# Side-chain changes in a minibinder against a bacterial DUF1697 protein

The target is a bacterial DUF1697 domain-containing protein. Its site spans helices, strands and loops, and mixes basic side chains, hydrophobic patches and exposed backbone groups. Every structure and binding outcome described here is computed rather than measured.

Target sequence: MKYIALLRGINVGGKNRVPMNQLKQCLEKAGFQNVVTYINSGNVIFDYQAQDPPVLIEKCKEILEEEFKFPIDLALIDGESMREAIEHAPDWWGEDPNAKHNALFVIHPATAIDIVAEVGSTKPEYEQVFAYGPVIFWSAQLKTFSRTRWTKIVGTKAYKSVTIRNANTTRKVLEIALSH

Starting minibinder, 94 residues: MTAKERIKLLKKVFEAEAEQEITSIKYDAELIKGENPEDTTLKFSAVKGGKTYVQTITKEKLLKSKFNVTAKDLQDEEIFIDLAFFAIEKKVNQ

Folding the sequences together gives this model.
Amino acid sequence: MKYIALLRGINVGGKNRVPMNQLKQCLEKAGFQNVVTYINSGNVIFDYQAQDPPVLIEKCKEILEEEFKFPIDLALIDGESMREAIEHAPDWWGEDPNAKHNALFVIHPATAIDIVAEVGSTKPEYEQVFAYGPVIFWSAQLKTFSRTRWTKIVGTKAYKSVTIRNANTTRKVLEIALSH
Amino acid sequence: MTAKERIKLLKKVFEAEAEQEITSIKYDAELIKGENPEDTTLKFSAVKGGKTYVQTITKEKLLKSKFNVTAKDLQDEEIFIDLAFFAIEKKVNQ
């Protein structure tokens, strides 16, 4: 079964160093197959036996902490669920060059409902938000970016329960997962 | 929200996004108001990979950019600050 792991908080400010080659190798040693990494934010695509998502998340976290010597949170989504989520992305997401387009990947045990409840309603003059499964699509106009509700997620508890990727990265990660 | 508070928010958000996407970048910025409103600038510095980038963003520079922005838009200080941050991010990330 194809899985995508999106690591949180690695390779930041000279701390929490996770070299991508080492990340790939440690997962291969643990029995993960066809491991591909994409960019230093820790986007990992692999094949593994079908597993209950919380069980596989804990296995990944144990492997990574043993290898890198600090705890690493991650969002985990199977390839089919990722494809389905992106196919349901609203038409306002991912294309307008006058907007910033992000996907927030919810980290178990939080849910998208939990995150939306904590961050609150959008300011629809400036931004749009839509949740599909564990993925929250967010687009915000560049010229009014700091007026949005959702820029303030960085100051909330919800921020620790998401890992964020821009639309270009999100689509590239799916492309890699599908081409495998 | 004051200009200073808005710059602090944008610094926090842009640093958080850099941490999650590409590489660690530390931003610092100061709004410099001139004698005329048209002379308002954002003095910017960023540290990426130990290298320091220093830039000044003017309203004229933003009007010549690819952003969909008018001179009337840039009379709004909040719009100026937001777009200046995106212009700087674009330069730092090539």

The starting binder engages the site mainly through helices 1 and 4. Its V13, F14, F67, L83 and F86 meet a surface that includes target L142, F145 and V154, while its acidic residues pair with target K100, K143 and R147. Each variant is made from the running best, initially this design.

## 1. E to L at position 78

Relative to the running best, the variant with E to L at position 78 is predicted to bind about equally well. In helix 4, E78 forms a salt bridge with target R147; leucine keeps the contact but cannot pair charges. That bridge appears dispensable, perhaps because binder D76 also pairs with this arginine. E78 is retained.

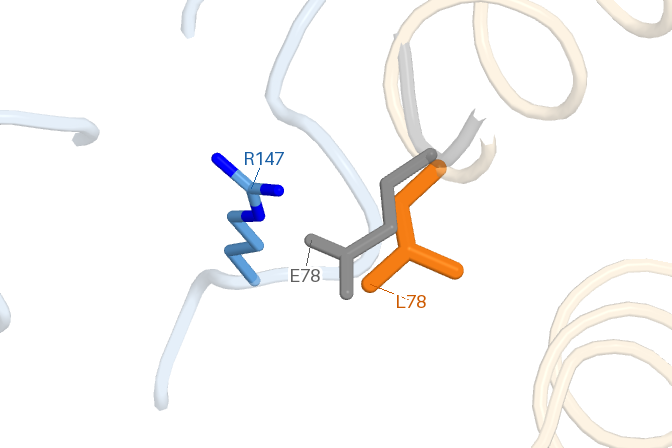
E to L at position 78 beside target R147, with the old side chain gray, the new one orange and target residues blue. Throughout, dashed lines are the polar contacts of just the one model drawn; the text goes by what most predictions agree on, which may be fewer bonds.

## 2. Q to N at position 20

Introduced into this binder, Q to N at position 20 is a predicted improvement. In helix 1, Q20 hydrogen-bonds to target Y159 and the I164 backbone. N20 gives up those bonds but still rests against I164, and its backbone bonds to target S41 and R165. The shorter amide may let the main chain settle closer. This becomes the running best.

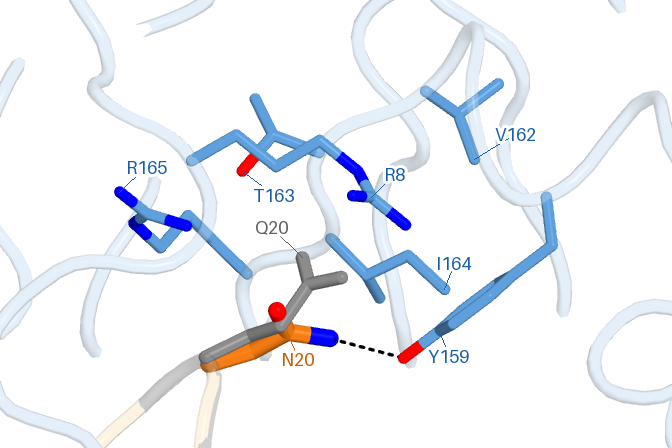
Q to N at position 20, with target residues including Y159, I164 and R165.

## 3. D to E at position 73 and F to Y at position 86

Following D to E at position 73 and F to Y at position 86, the modelled complex is more stable. In helix 3, the longer E73 keeps the salt bridge to target K143 and adds packing against it. In helix 4, Y86 still touches target K100 and L142 but leaves F145.

Elsewhere, binder E15, E17 and E19 gain contacts with target V12, N102 and T169, respectively, while binder N68 loses its bond to target N98. Neither change can be credited alone, and both are carried forward.

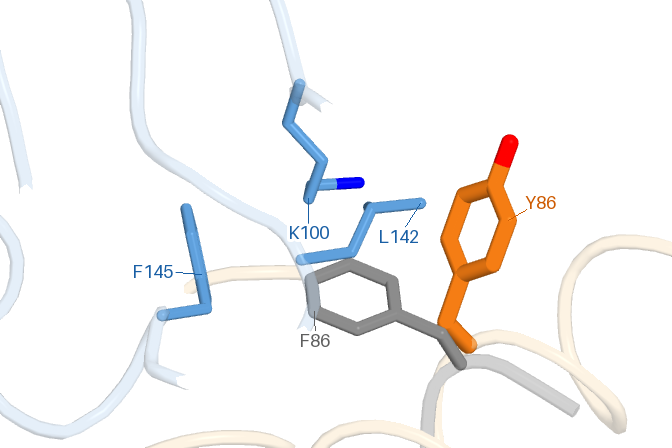
F to Y at position 86, with target K100, L142 and F145.

## 4. E to M at position 15

According to the prediction, the variant with E to M at position 15 binds worse than the running best. E15 in helix 1 lies against target V12, whereas methionine, although hydrophobic, finds no lasting contact. The change is discarded.

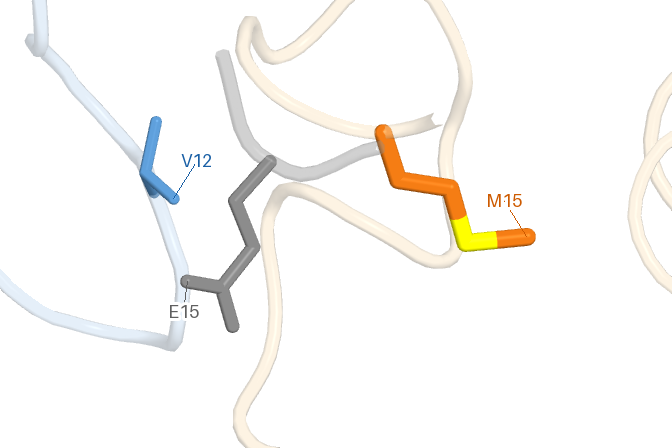
E to M at position 15, near target V12.

## 5. D to H at position 82

Following D to H at position 82, the target is expected to be bound far worse than by the running best. D82 in helix 4 hydrogen-bonds to the backbone of target F145 and S146 and to the S146 side chain. Histidine touches more residues and bonds to target K143 and S146, but loses the F145 bond, and binder R6 and L10 no longer pack against S146.

A compact carboxylate is well suited to accepting bonds from backbone amides, and a bulkier ring probably cannot reproduce that arrangement. D82 stays.

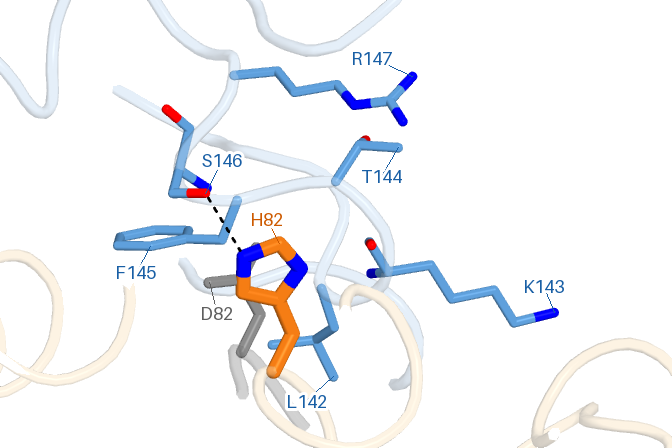
D to H at position 82, with the target segment from L142 to R147.

## 6. R to L at position 6 and E to D at position 17

The pairing of R to L at position 6 with E to D at position 17 amounts to a large predicted downgrade. In helix 1 of the running best, R6 hydrogen-bonds to target S146, while E17 bridges to target K100 and bonds to N102. The variant cannot be placed reliably on the target, so its contacts are unknown and neither change can be singled out. Both are discarded.

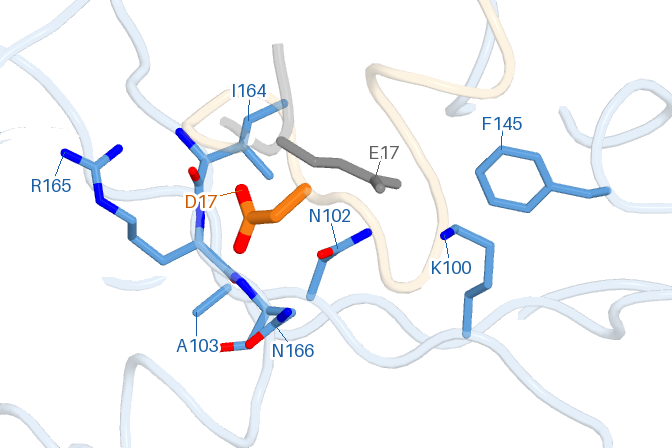
E to D at position 17, with the variant laid onto the earlier design's pose near target K100, N102 and F145.

## 7. E to D at position 15

Relative to the running best, E to D at position 15 leaves predicted binding about the same. The shorter acid still reaches target V12, although binder V13 loses contact with target V154. Set beside the methionine result, this suggests that an acidic side chain suits the position. E15 remains.

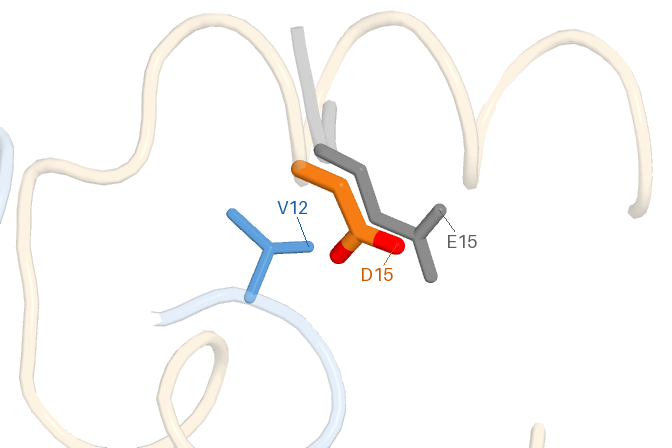
E to D at position 15, near target V12.

## 8. I to G at position 22

Introduced into this binder, I to G at position 22 is a large improvement in predicted binding. I22, in the loop after helix 1, has no persistent target contact, and glycine only grazes target N40 and S41.

The surrounding contacts shift, however. Binder E17 now packs against target K100, E19 replaces E15 against target V12, and the N20 backbone regains its bond to target S41. Binder A16 loses its packing against target Y159, and E17 its bond to target N102. Removing a branched side chain and freeing the backbone may let helix 1 seat more favorably. G22 is carried forward.

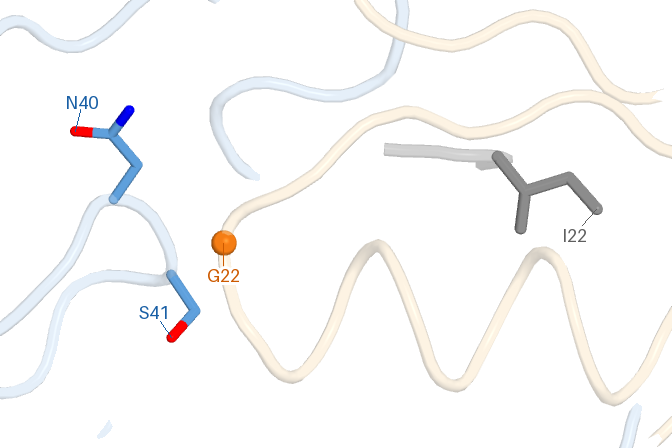
I to G at position 22, with the old binder laid onto the new pose beside target N40 and S41.

## 9. R to V at position 6

Following R to V at position 6, the computed complex is more stable. R6 hydrogen-bonds to both the side chain and backbone of target S146. Valine scarcely reaches that residue, but binder L9 now packs against it. The gain may come from that packing, or from removing a flexible positive side chain near target R147. This becomes the running best.

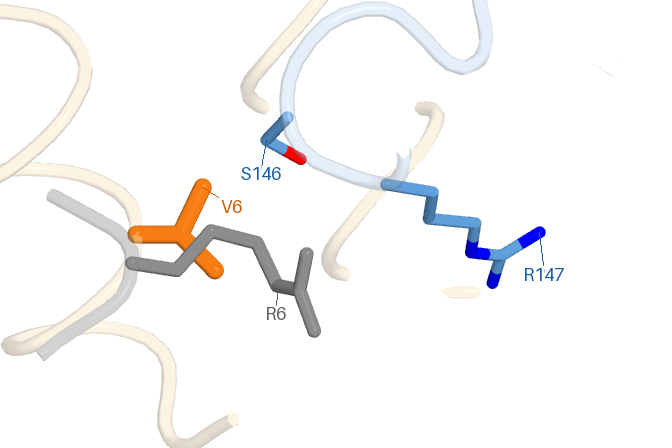
R to V at position 6, with target S146 and R147.

## 10. L to F at position 83

According to the prediction, the variant with L to F at position 83 binds worse than the running best. Both side chains reach from helix 4 to target L142 and K143, but with phenylalanine the backbone of binder N68 loses its hydrogen bond to K143. The larger ring may disturb the neighboring loop. L83 is kept.

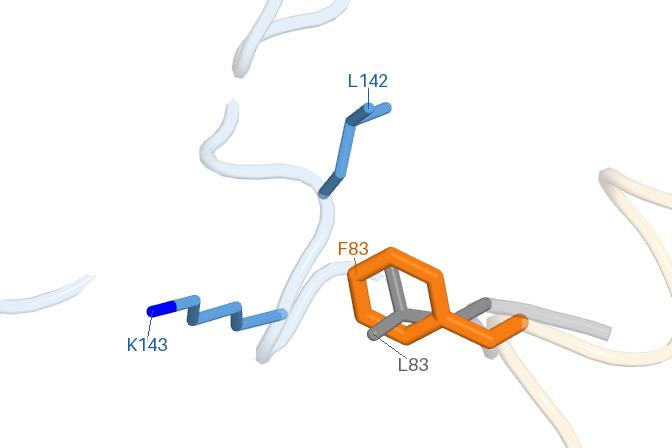
L to F at position 83, with target L142 and K143.

## 11. E to D at position 17

Following E to D at position 17, the target is expected to be bound about as well as before. Aspartate preserves the salt bridge to target K100 without the packing, so the charge pair may be sufficient. This points to L6, or the combination, as the difficulty in variant 6, although the binder has since changed. E17 stays.

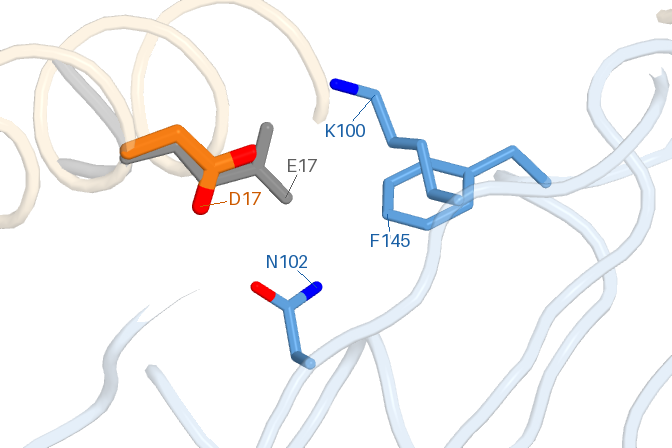
E to D at position 17, with target K100, N102 and F145.

## 12. A to V at position 16

A to V at position 16 can be regarded as neutral for predicted binding. Alanine in helix 1 only brushes target Y159, whereas valine packs against it. The added contact brings no evident benefit, and A16 is retained.

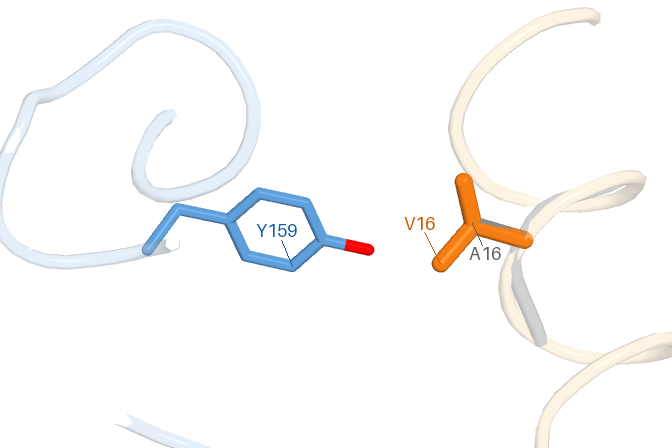
A to V at position 16, beside target Y159.

## 13. L to M at position 9

Relative to the running best, the variant with L to M at position 9 is predicted to bind similarly. L9 in helix 1 lies against target S146, T151 and K152, and methionine keeps all but T151. Either hydrophobic side chain seems adequate, and L9 remains.

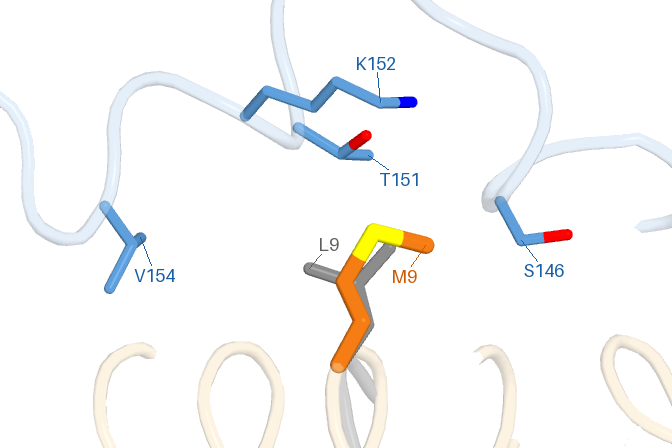
L to M at position 9, with target S146, T151, K152 and V154.

## 14. N to I at position 20

Introduced into this binder, N to I at position 20 is a large setback for predicted binding. Isoleucine keeps the backbone bond to target S41 and extends its packing from target I164 to R165. However, neighboring binder E21 loses its packing against target N166 and its bond to that residue's backbone. The branched hydrophobic side chain may push E21 out of place. The change is discarded.

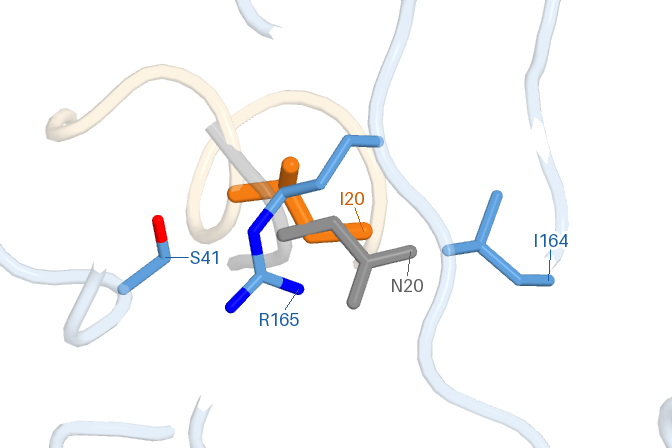
N to I at position 20, with target S41, I164 and R165.

## 15. N to D at position 20

Following N to D at position 20, the modelled complex is about equally stable. Aspartate closely matches asparagine in shape and keeps both the backbone bond to target S41 and the contact with I164. Size and polarity appear to matter more than charge here. N20 is kept.

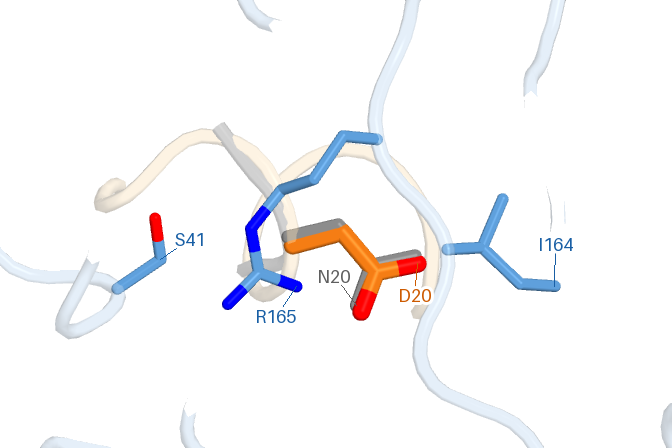
N to D at position 20, with target S41, I164 and R165.

## 16. E to I at position 19

According to the prediction, the variant with E to I at position 19 binds much like the running best. Either side chain rests against target V12 from helix 1, which suggests that this contact relies on aliphatic carbons and does not need the carboxylate. E19 stays.

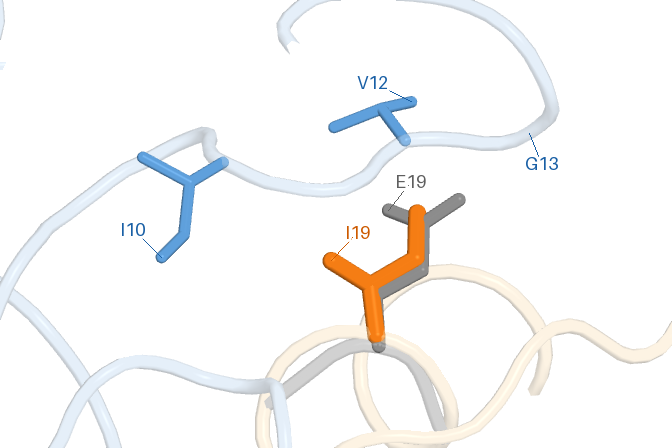
E to I at position 19, with target I10, V12 and G13.

## 17. F to I at position 14

Following F to I at position 14, the target is expected to be bound about as well as by the running best. F14 in helix 1 packs against target K100 and F145, while isoleucine only skims K100. Binder S24 gains a hydrogen bond to the backbone of target G13, which may offset the loss. F14 is retained.

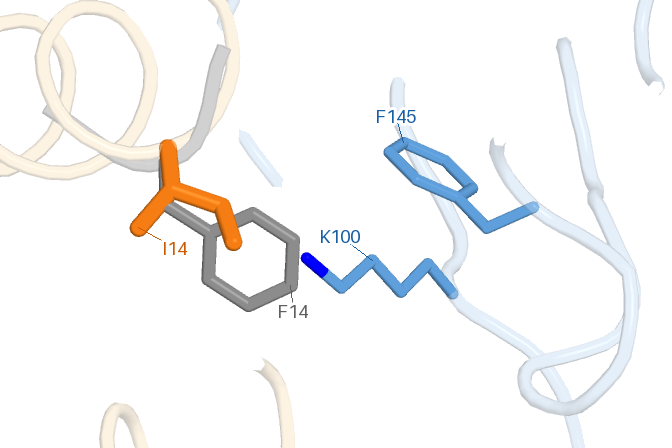
F to I at position 14, with target K100 and F145.

## 18. N to L at position 20

N to L at position 20 amounts to a downgrade in predicted binding. Leucine contacts target R8 and Y159 as well as I164, but its backbone bond moves from target S41 to R165, and binder E17 stops packing against target K100. As with isoleucine, extra hydrophobic contact seems to come at the expense of neighboring interactions. N20 remains.

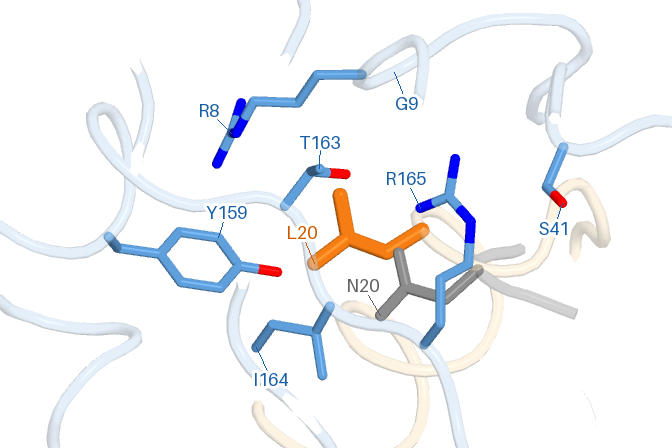
N to L at position 20, with target residues including R8, S41, Y159, I164 and R165.

## The best design and what the target wants

The best design is variant 9, which is predicted to bind far better than the start and has a confidently modelled interface. It carries R to V at position 6, Q to N at position 20, I to G at position 22, D to E at position 73 and F to Y at position 86.

Final sequence: MTAKEVIKLLKKVFEAEAENEGTSIKYDAELIKGENPEDTTLKFSAVKGGKTYVQTITKEKLLKSKFNVTAKELQDEEIFIDLAFYAIEKKVNQ

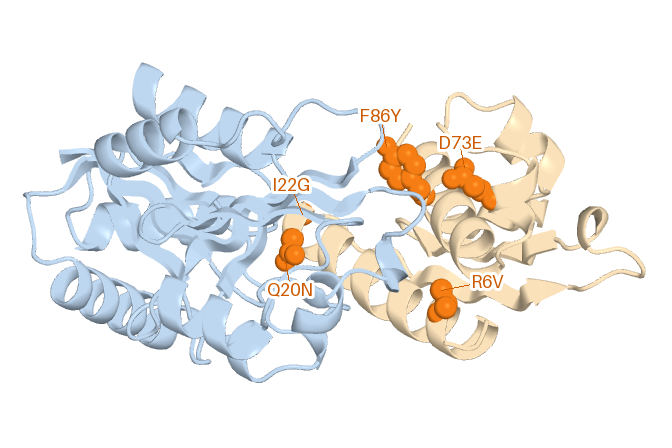
The final complex, with the target pale blue, the binder pale orange and side chains that differ from the start as orange spheres.

The predictions favor a binder that combines hydrophobic packing with acids facing the target's basic residues. Binder L9, L10, V13 and F14 cover the target surface around F145, T151 and V154, while binder F67, L83 and Y86 surround target L142. Binder E17 and E89 pair with target K100, E73 with target K143, and D76 and E78 with target R147. Binder D82 hydrogen-bonds to the target backbone at F145 and S146, and binder E21 to target N166 and T169. Several of these positions, including 13 and 21, are never varied, so their roles are inferred from contacts alone.

Among the binder positions tested, the predictions favor aspartate at 82, a short polar residue (N or D) at 20, glycine at 22, valine at 6, an acid at 15 and leucine at 83, with E73 and Y86 supported only as a pair. Positions 9, 14, 16, 17, 19 and 78 tolerate the single changes tried. The predictions disfavor histidine at 82, isoleucine or leucine at 20, phenylalanine at 83, methionine at 15, and L6 combined with D17. At this site, they tend to reward a side chain that preserves its neighbors' interactions over one that merely touches more of the target.